Side-chain changes in a minibinder against a bacterial cytoskeletal protein

The target was a polymer-forming cytoskeletal protein from a Burkholderiales bacterium, possibly represented here by a single domain.

Target sequence: MIVGRNVKLKGVEISDCELVVVEGQVEASVASKGMQIAKPGALKGTATIDVAEIDGDFTGELTVRQKLVINGTGRVSGTIRYGSLIVAEGGEVTGDVRRIDDAGTPTLTVPVDARTPGVRERTN

The binder was a miniprotein of 80 residues.

Starting sequence: SSEIKKIEVIIQELDGKEVVNVILHRGKEATAKGFKSIEEAVEYIKKNKKELKGKPFKVSSEIDPKKAEKLAKILEKILN

Predicted structure:
């Protein structure tokens, strides 16, 4: 399914697609195996996808079960869950961004200075 | 905006080319940015050093874990 550049689509559900290509302005709930948002395209709403490639704008709730690629013009914001995330040079993702299977926050070790030694979950 | 709580740096590959992702966590919110090289990611971290110094960080890579370990040592010197 392709939503062309001059199309404004609002208040719809798109489901059971192999690929949805967004070139226009879309406010929808999307469930598809693949999704592409082209540079002039925007999707606002909820999307549940296996493999996504974003050159345009996404705002809302995005779940990409396998691979999410944000290309250099891509802007994604909101609640983002992914299997694998790759952000190309210039791309940006902002919001509640978390890997689907990552149950814990990784603990980072800071050098033993003014920090509490042995406490793995905070440094400030 | 919110204070940075944690830094995550991931060395990855896209279409056979190196990509470095820097994720700045601000509690429940985060910003992820992409860089074409370790050098550019390090420059970004240096430019934001005042906000990032003393914060916990993690560096990882599925494609080159030794390169991630080397970058983590570099970031320890910059951020601590």
């Amino acid at each position: 399914m392709i939503v062309g550049r001059n199309v404004k689509l609002k208040g719809v559900e798109i489901s059971d697609c192999e690929l949805v290509v967004v070139e226009g302005q879309v406010e929808a709930s999307v469930a598809s195996k693949g999704m592409q948002i082209a540079k002039p395209g925007a999707l606002k709403g909820t999307a549940t996808i296996d493999v996504a490639e974003i050159d345009g704008d996404f705002t809302g709730e995005l779940t990409v079960r396998q691979k999410l690629v944000i290309n250099g013009t891509g802007r994604v914001s909101g609640t983002i869950r992914y299997g694998s995330l790759i952000v190309a040079e210039g791309g940006e993702v902002t919001g509640d961004v978390r890997r689907i299977d990552d149950a814990g926050t990784p603990t980072l070790t800071v050098p033993v200075d003014a920090r509490t030694p042995g406490v793995r979950e905070r440094t400030n | 905006s919110s204070e940075i709580k944690k830094i995550e740096v991931i060395i990855q590959e896209l279409d056979g080319k190196e990509v470095v992702n820097v994720i700045l966590h601000r509690g429940k919110e985060a910003t992820a940015k992409g860089f074409k090289s370790i050098e550019e990611a390090v420059e970004y971290i240096k430019k934001n050093k005042k906000e990032l110094k003393g914060k916990p960080f993690k560096v990882s890579s599925e494609i080159d874990p030794k390169k991630a370990e080397k970058l983590a040592k570099i970031l320890e010197k910059i951020l601590n």

The site lay mainly on the target's β-strands, around L85 to V87 and G90 to D96, with A88 and E89 in the loop between them and V69 and Y82 nearby. The starting binder laid its third strand alongside target V93 to G95, while its first two strands reached target L85 to V87. All structures were computed rather than measured, so every effect on binding is a prediction. Each mutant was made from the best design so far, called the reference, and was compared with it.

1. The change G34→A added a methyl group in the binder's third strand, where the glycine had only grazed target V87 to G91. Of the two designs, the reference was predicted to be the better binder by far. The mutant had no reliable binding pose. The strand probably passed too close to the target's loop to leave room for a side chain.

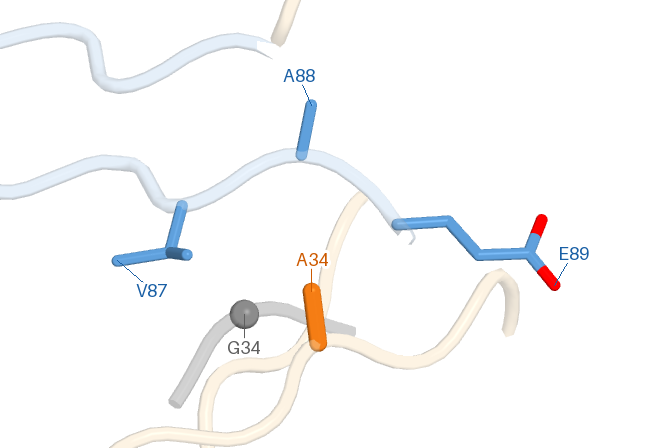
The binder change G34→A beside target V87, A88 and E89, with the old side chain in gray, the new one in orange and target residues in blue. Only one of the repeated predictions is pictured each time, with dashes for its possible hydrogen bonds; only those that persist from model to model count as bonds in the text.

2. F57→Y added a hydroxyl to a ring in the binder's fourth strand that had no stable contact with the target. After this change, the binder was expected to hold on about as tightly as the reference. The pose shifted, but the tyrosine also made no lasting contact, which may explain the tie.

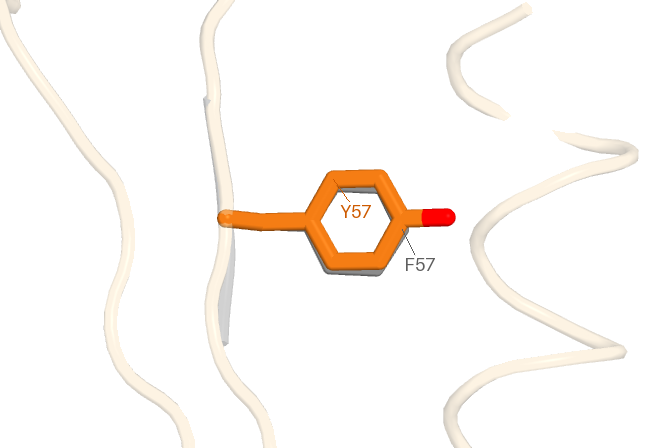
F57→Y, with the old binder laid onto the new pose and no target residue close enough to be drawn.

3. P56→N replaced a binder loop proline that made no persistent target contact. Against the reference, the mutant likely tied on predicted binding. In a shifted pose, the asparagine rested against target R122 and binder Q12 against target I86. These additions evidently counted for little, and the reference was kept.

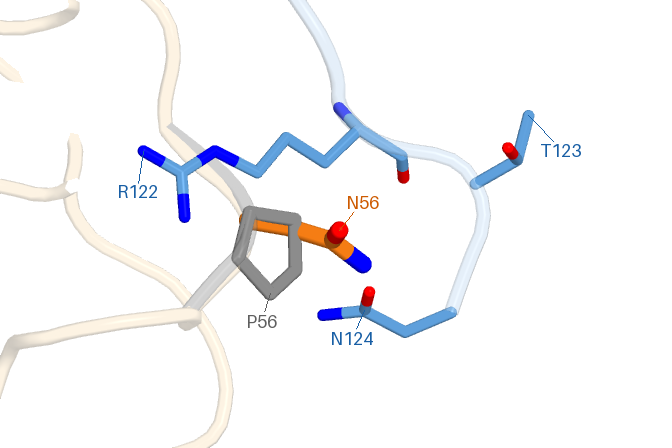
P56→N near target R122, T123 and N124, with the old binder laid onto the new pose.

4. F57→L exchanged the same ring, which lacked a stable target partner, for a branched aliphatic group. Neither design emerged as the better binder in the models. The pose moved, and leucine found no regular partner either, suggesting that this position accepted several hydrophobic shapes.

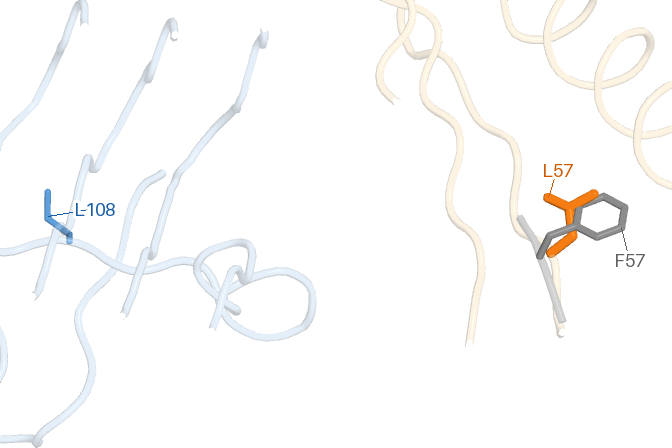
F57→L shown with target L108.

5. A30→Q and P56→A were made together. Binder A30, in the third strand, had shared a backbone hydrogen bond with target G95, whereas P56 had no lasting contact. The modelled grip was about as tight as that of the reference. In a shifted pose, Q30 kept the G95 bond, lay against target V97 and hydrogen-bonded to its backbone, while A56 remained free of steady contacts. Either the added contacts were worth little or the two changes offset each other.

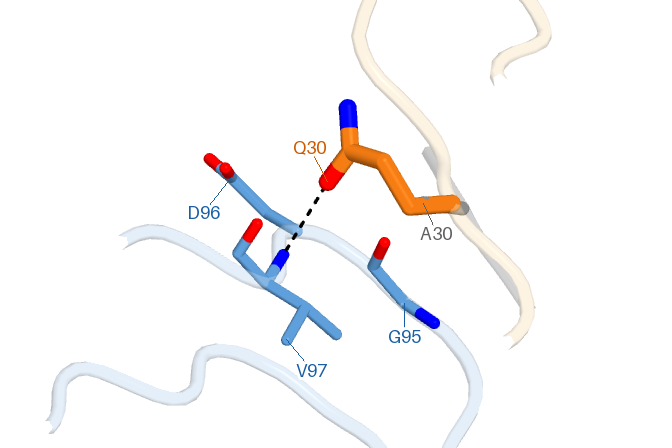
A30→Q beside target G95, D96 and V97.

6. G34→I put a β-branched side chain where the binder's glycine had skimmed target V87 to G91. Against the reference, the mutant was predicted to lose heavily. No dependable pose was found. Isoleucine generally suits strands, so the likely difficulty was lack of space, as with alanine.

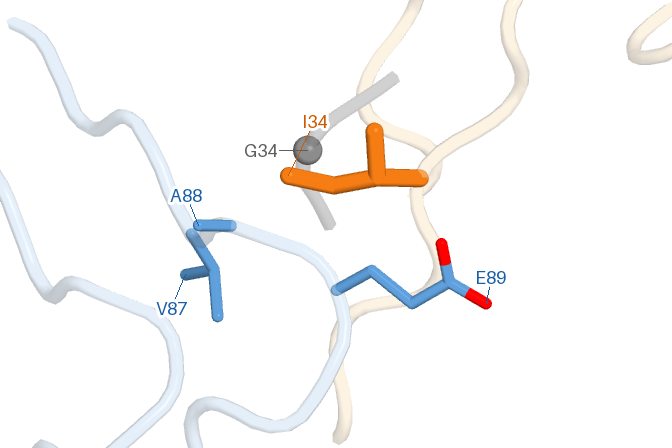
G34→I beside target V87, A88 and E89.

7. N21→L altered the binder's second strand, where the asparagine had lain against target V87 and hydrogen-bonded to its backbone. Of the two, the reference was the better predicted binder, and the mutant's pose was uncertain. Leucine is similar in size but has no amide, so the loss probably reflected the target backbone's need for a polar partner.

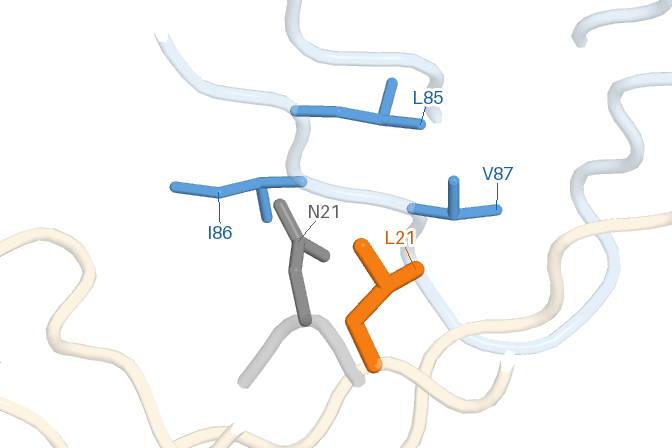
N21→L beside target L85, I86 and V87.

8. E62→K reversed the charge of a binder loop residue with no stable target contact. After this change, the binder was predicted to hold on more tightly, and the mutant became the reference. The lysine made no lasting contact itself, but the pose shifted and binder G34 gained a backbone hydrogen bond with target G90. The benefit therefore seemed indirect, perhaps arising from closer strand pairing or a more favorable charge toward a site bearing several acidic residues.

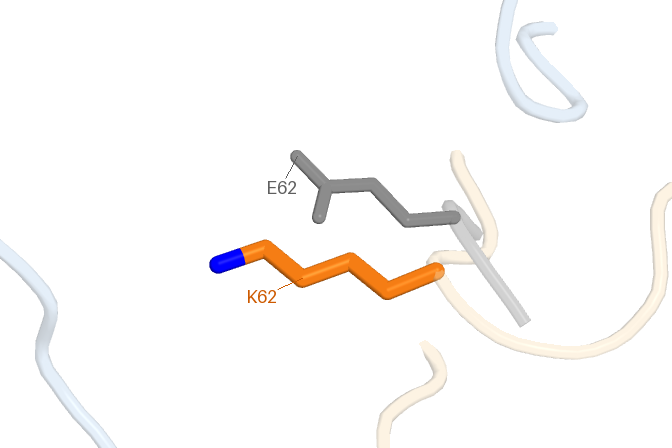
E62→K, with the old binder laid onto the new pose and no target residue near enough to be drawn.

9. F57→Y was combined with E69→S, in the binder's second helix. Neither original residue had a steady partner on the target. Against the reference, the pair likely won on computed binding, and both changes were carried forward. The pose shifted, but neither new residue engaged the target consistently, so the contacts did not explain the gain. F57→Y had been neutral in an earlier background, but E69→S was never tested alone, leaving the credit unassigned.

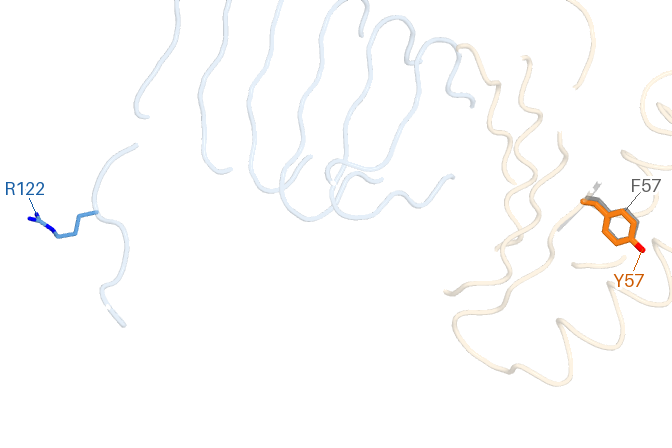
F57→Y shown with target R122.

10. G34→H introduced an imidazole ring at the binder glycine, which now shared a backbone hydrogen bond with target G90. Of the two, the reference was expected to bind far better. The mutant could not be placed on the target with confidence. Small, branched and aromatic replacements had all fared alike, which suggested that any side chain here obstructed the approach of the strands.

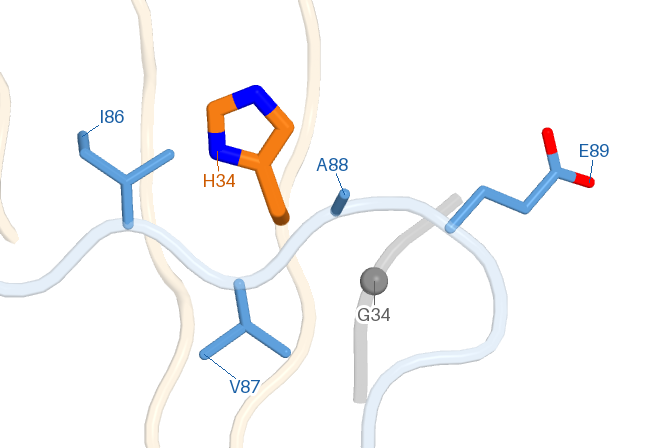
G34→H beside target I86, V87, A88 and E89.

11. A32→R lengthened a residue in the binder's third strand whose backbone had been hydrogen-bonded to target V93. After this change, the modelled hold was tighter, and the mutant became the reference. Arginine kept the V93 bond, lay across target L85 and V87, and hydrogen-bonded to target Y82 and the L85 backbone. In the shifted pose, binder G34 gained a backbone bond with target G91, although binder Q12 and L14 lost their packing against target I86 and V69, respectively. Arginine probably suited this spot because its aliphatic stem could cover hydrophobic residues while its tip reached polar groups beyond them.

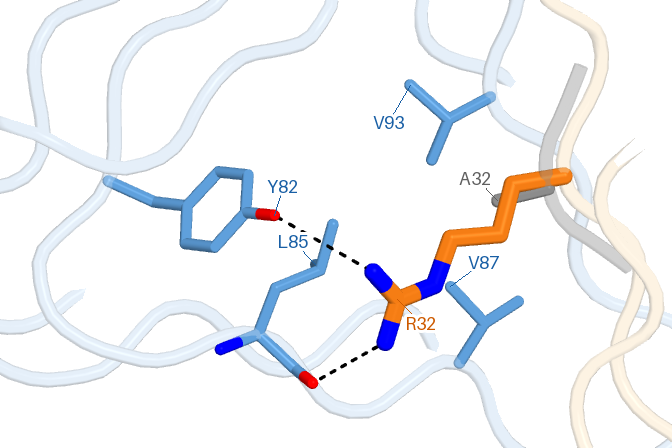
A32→R among target Y82, L85, V87 and V93.

12. E29→R reversed a charge in the binder's third strand, where the glutamate had rested on target G95. Against the reference, the prediction was a tie, and the change was not kept. Arginine rested on G95 in turn, suggesting that charge mattered little there. Binder R32 lost its hydrogen bond to target Y82, so that bond alone was apparently dispensable.

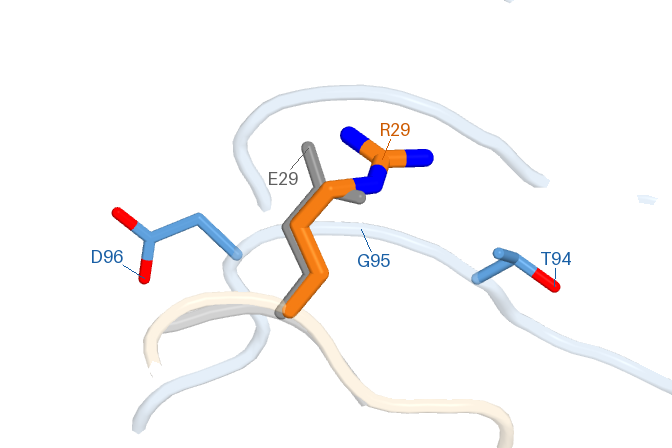
E29→R beside target T94, G95 and D96.

13. K28→Q and A30→F were made together. Binder K28, in a loop, had leaned on target D96, and A30 had paired with the backbone of target G95. Of the two designs, the reference was much the stronger predicted binder. Q28 only brushed G95 and D96, while F30 kept the backbone bond and met target V97. The pose shifted, bringing binder E29 against target T94 and binder R32 against target V93, but breaking the R32 bond to target Y82. The loss of a positive charge near D96 or the bulk of the ring could have been responsible, as neither change was isolated.

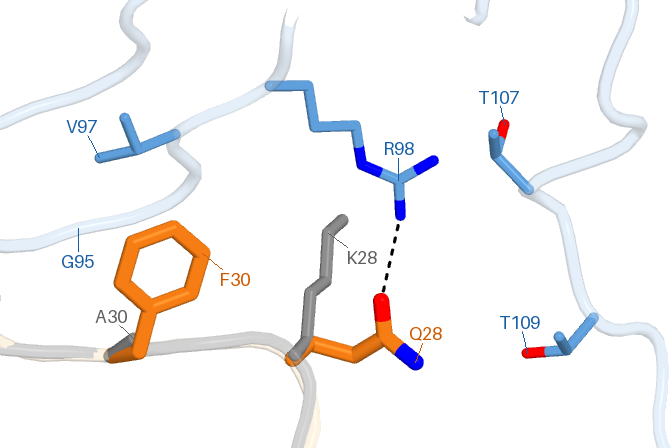
A30→F and K28→Q with target G95, V97, R98, T107 and T109, the old binder being laid onto the new pose.

14. K36→H replaced a binder loop lysine that had lain against target E89. After this change, the binder was expected to hold on more loosely than the reference. Histidine nevertheless kept the contact and added a hydrogen bond to E89. Because histidine is mostly uncharged at neutral pH, one plausible reading was that a positive charge near this glutamate was worth more than the new bond.

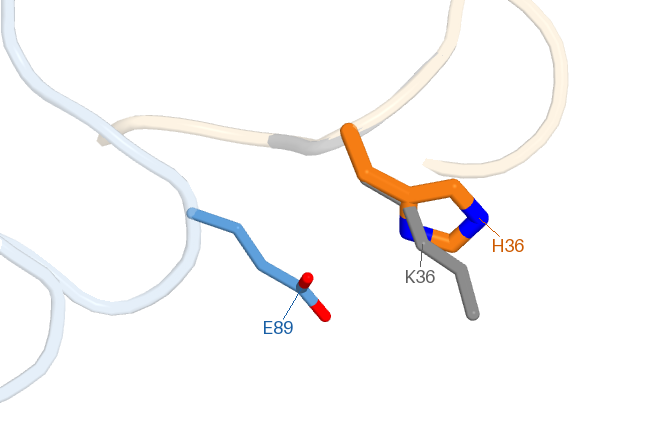
K36→H beside target E89, with the old binder laid onto the new pose.

15. F35→E placed an acid in the binder's third strand, where the phenylalanine had made only glancing contact with target E89. Against the reference, the mutant lost by a wide margin in predicted binding. The glutamate's contact was equally slight, but the pose shifted and binder R32 lost its bond to target Y82. The ring may have supported the binder's own fold, and its replacement may also have been repelled by E89.

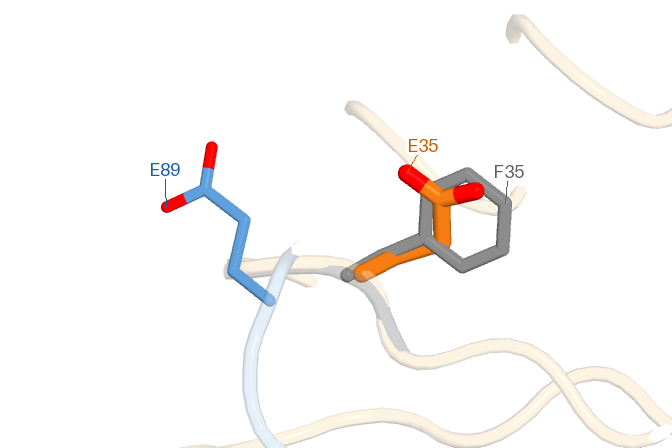
F35→E near target E89, with the old binder laid onto the new pose.

16. R32→P removed the binder arginine that had covered target L85 and V87 and hydrogen-bonded to target Y82, L85 and V93. Of the two, the reference bound better in the models. Proline touched L85 and V93 but kept none of those bonds. As the pose shifted, binder E29, A30 and T31 lost their contacts with target G95 and E92. Binder E8 gained a salt bridge to target R99, and binder Q12 and L14 regained target I86 and V69, without making up the deficit. Proline lacks a backbone NH and probably disrupted the strand pairing that both alanine and arginine had supported.

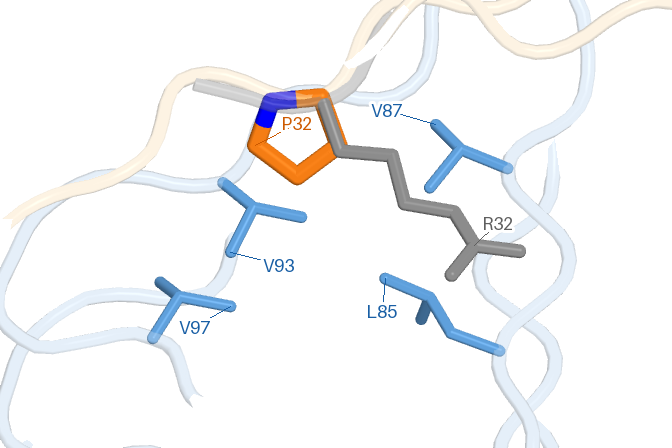
R32→P among target L85, V87, V93 and V97, with the old binder laid onto the new pose.

17. T31→V swapped a hydroxyl for a methyl in the binder's third strand, where the threonine had sat against target E92. After this change, the computed hold was about as tight as that of the reference, which was retained. Valine touched both E92 and target T94. The shared β-branched shape was probably sufficient, with little role for the hydroxyl.

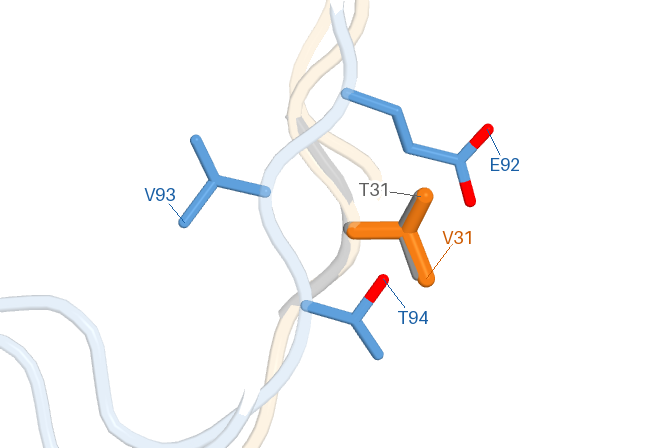
T31→V beside target E92, V93 and T94.

18. Q12→Y altered the binder's first strand, where the glutamine had hydrogen-bonded to the backbone of target L85. Against the reference, the mutant likely lost on predicted binding. Tyrosine lay against target I86 and bonded to the backbone of target V87 instead. In the shifted pose, binder R32 gained contact with target V93 but lost its bond to target Y82, and binder N21 no longer packed against V87. The larger ring seemed to have unsettled its neighbors while giving up the L85 bond.

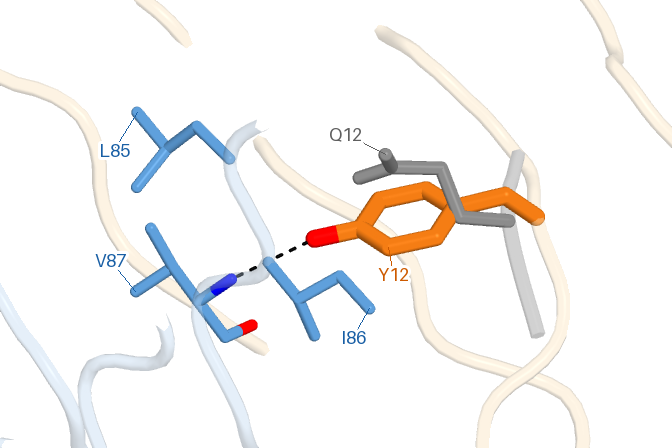
Q12→Y beside target L85, I86 and V87.

The best design overall was mutant 11, which carried A32→R, F57→Y, E62→K and E69→S. It was predicted to bind far better than the starting design, and its interface was modelled with confidence.

Final sequence: SSEIKKIEVIIQELDGKEVVNVILHRGKEATRKGFKSIEEAVEYIKKNKKELKGKPYKVSSKIDPKKASKLAKILEKILN

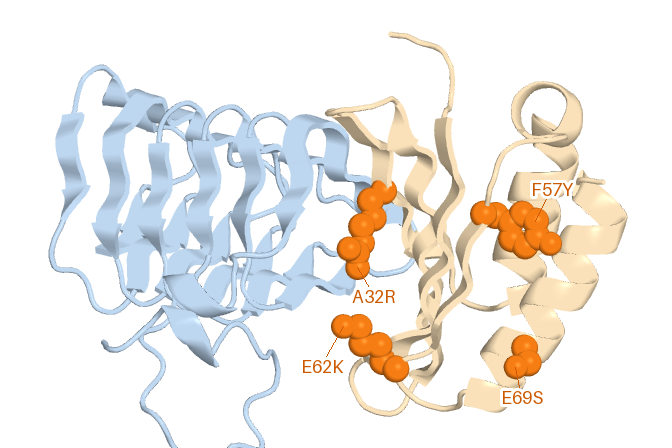
The whole final complex, with the target in pale blue, the binder in pale orange and the side chains that differ from the start as orange spheres.

Taken together, the predictions favored a binder that paired a strand with the target's backbone, joining binder positions 30, 32 and 34 to target G95, V93 and G90–G91, respectively. Position 34 called for glycine. Position 32 did best with arginine, which covered target L85 and V87 and reached polar groups beyond. The amides of binder Q12 and N21 suited the backbone of target L85 and V87, with binder L14 resting on target I86. Phenylalanine was preferred to glutamate at binder position 35, and lysine to histidine at 36, beside target E89. Binder positions 29, 31, 56 and 57 tolerated the replacements tried, while the changes carried forward at 57, 62 and 69 made no steady contact with the target. The predictions argued against any side chain at 34, proline in the pairing strand, an acid at 35, leucine at 21, tyrosine at 12, and the combination of glutamine at 28 with phenylalanine at 30.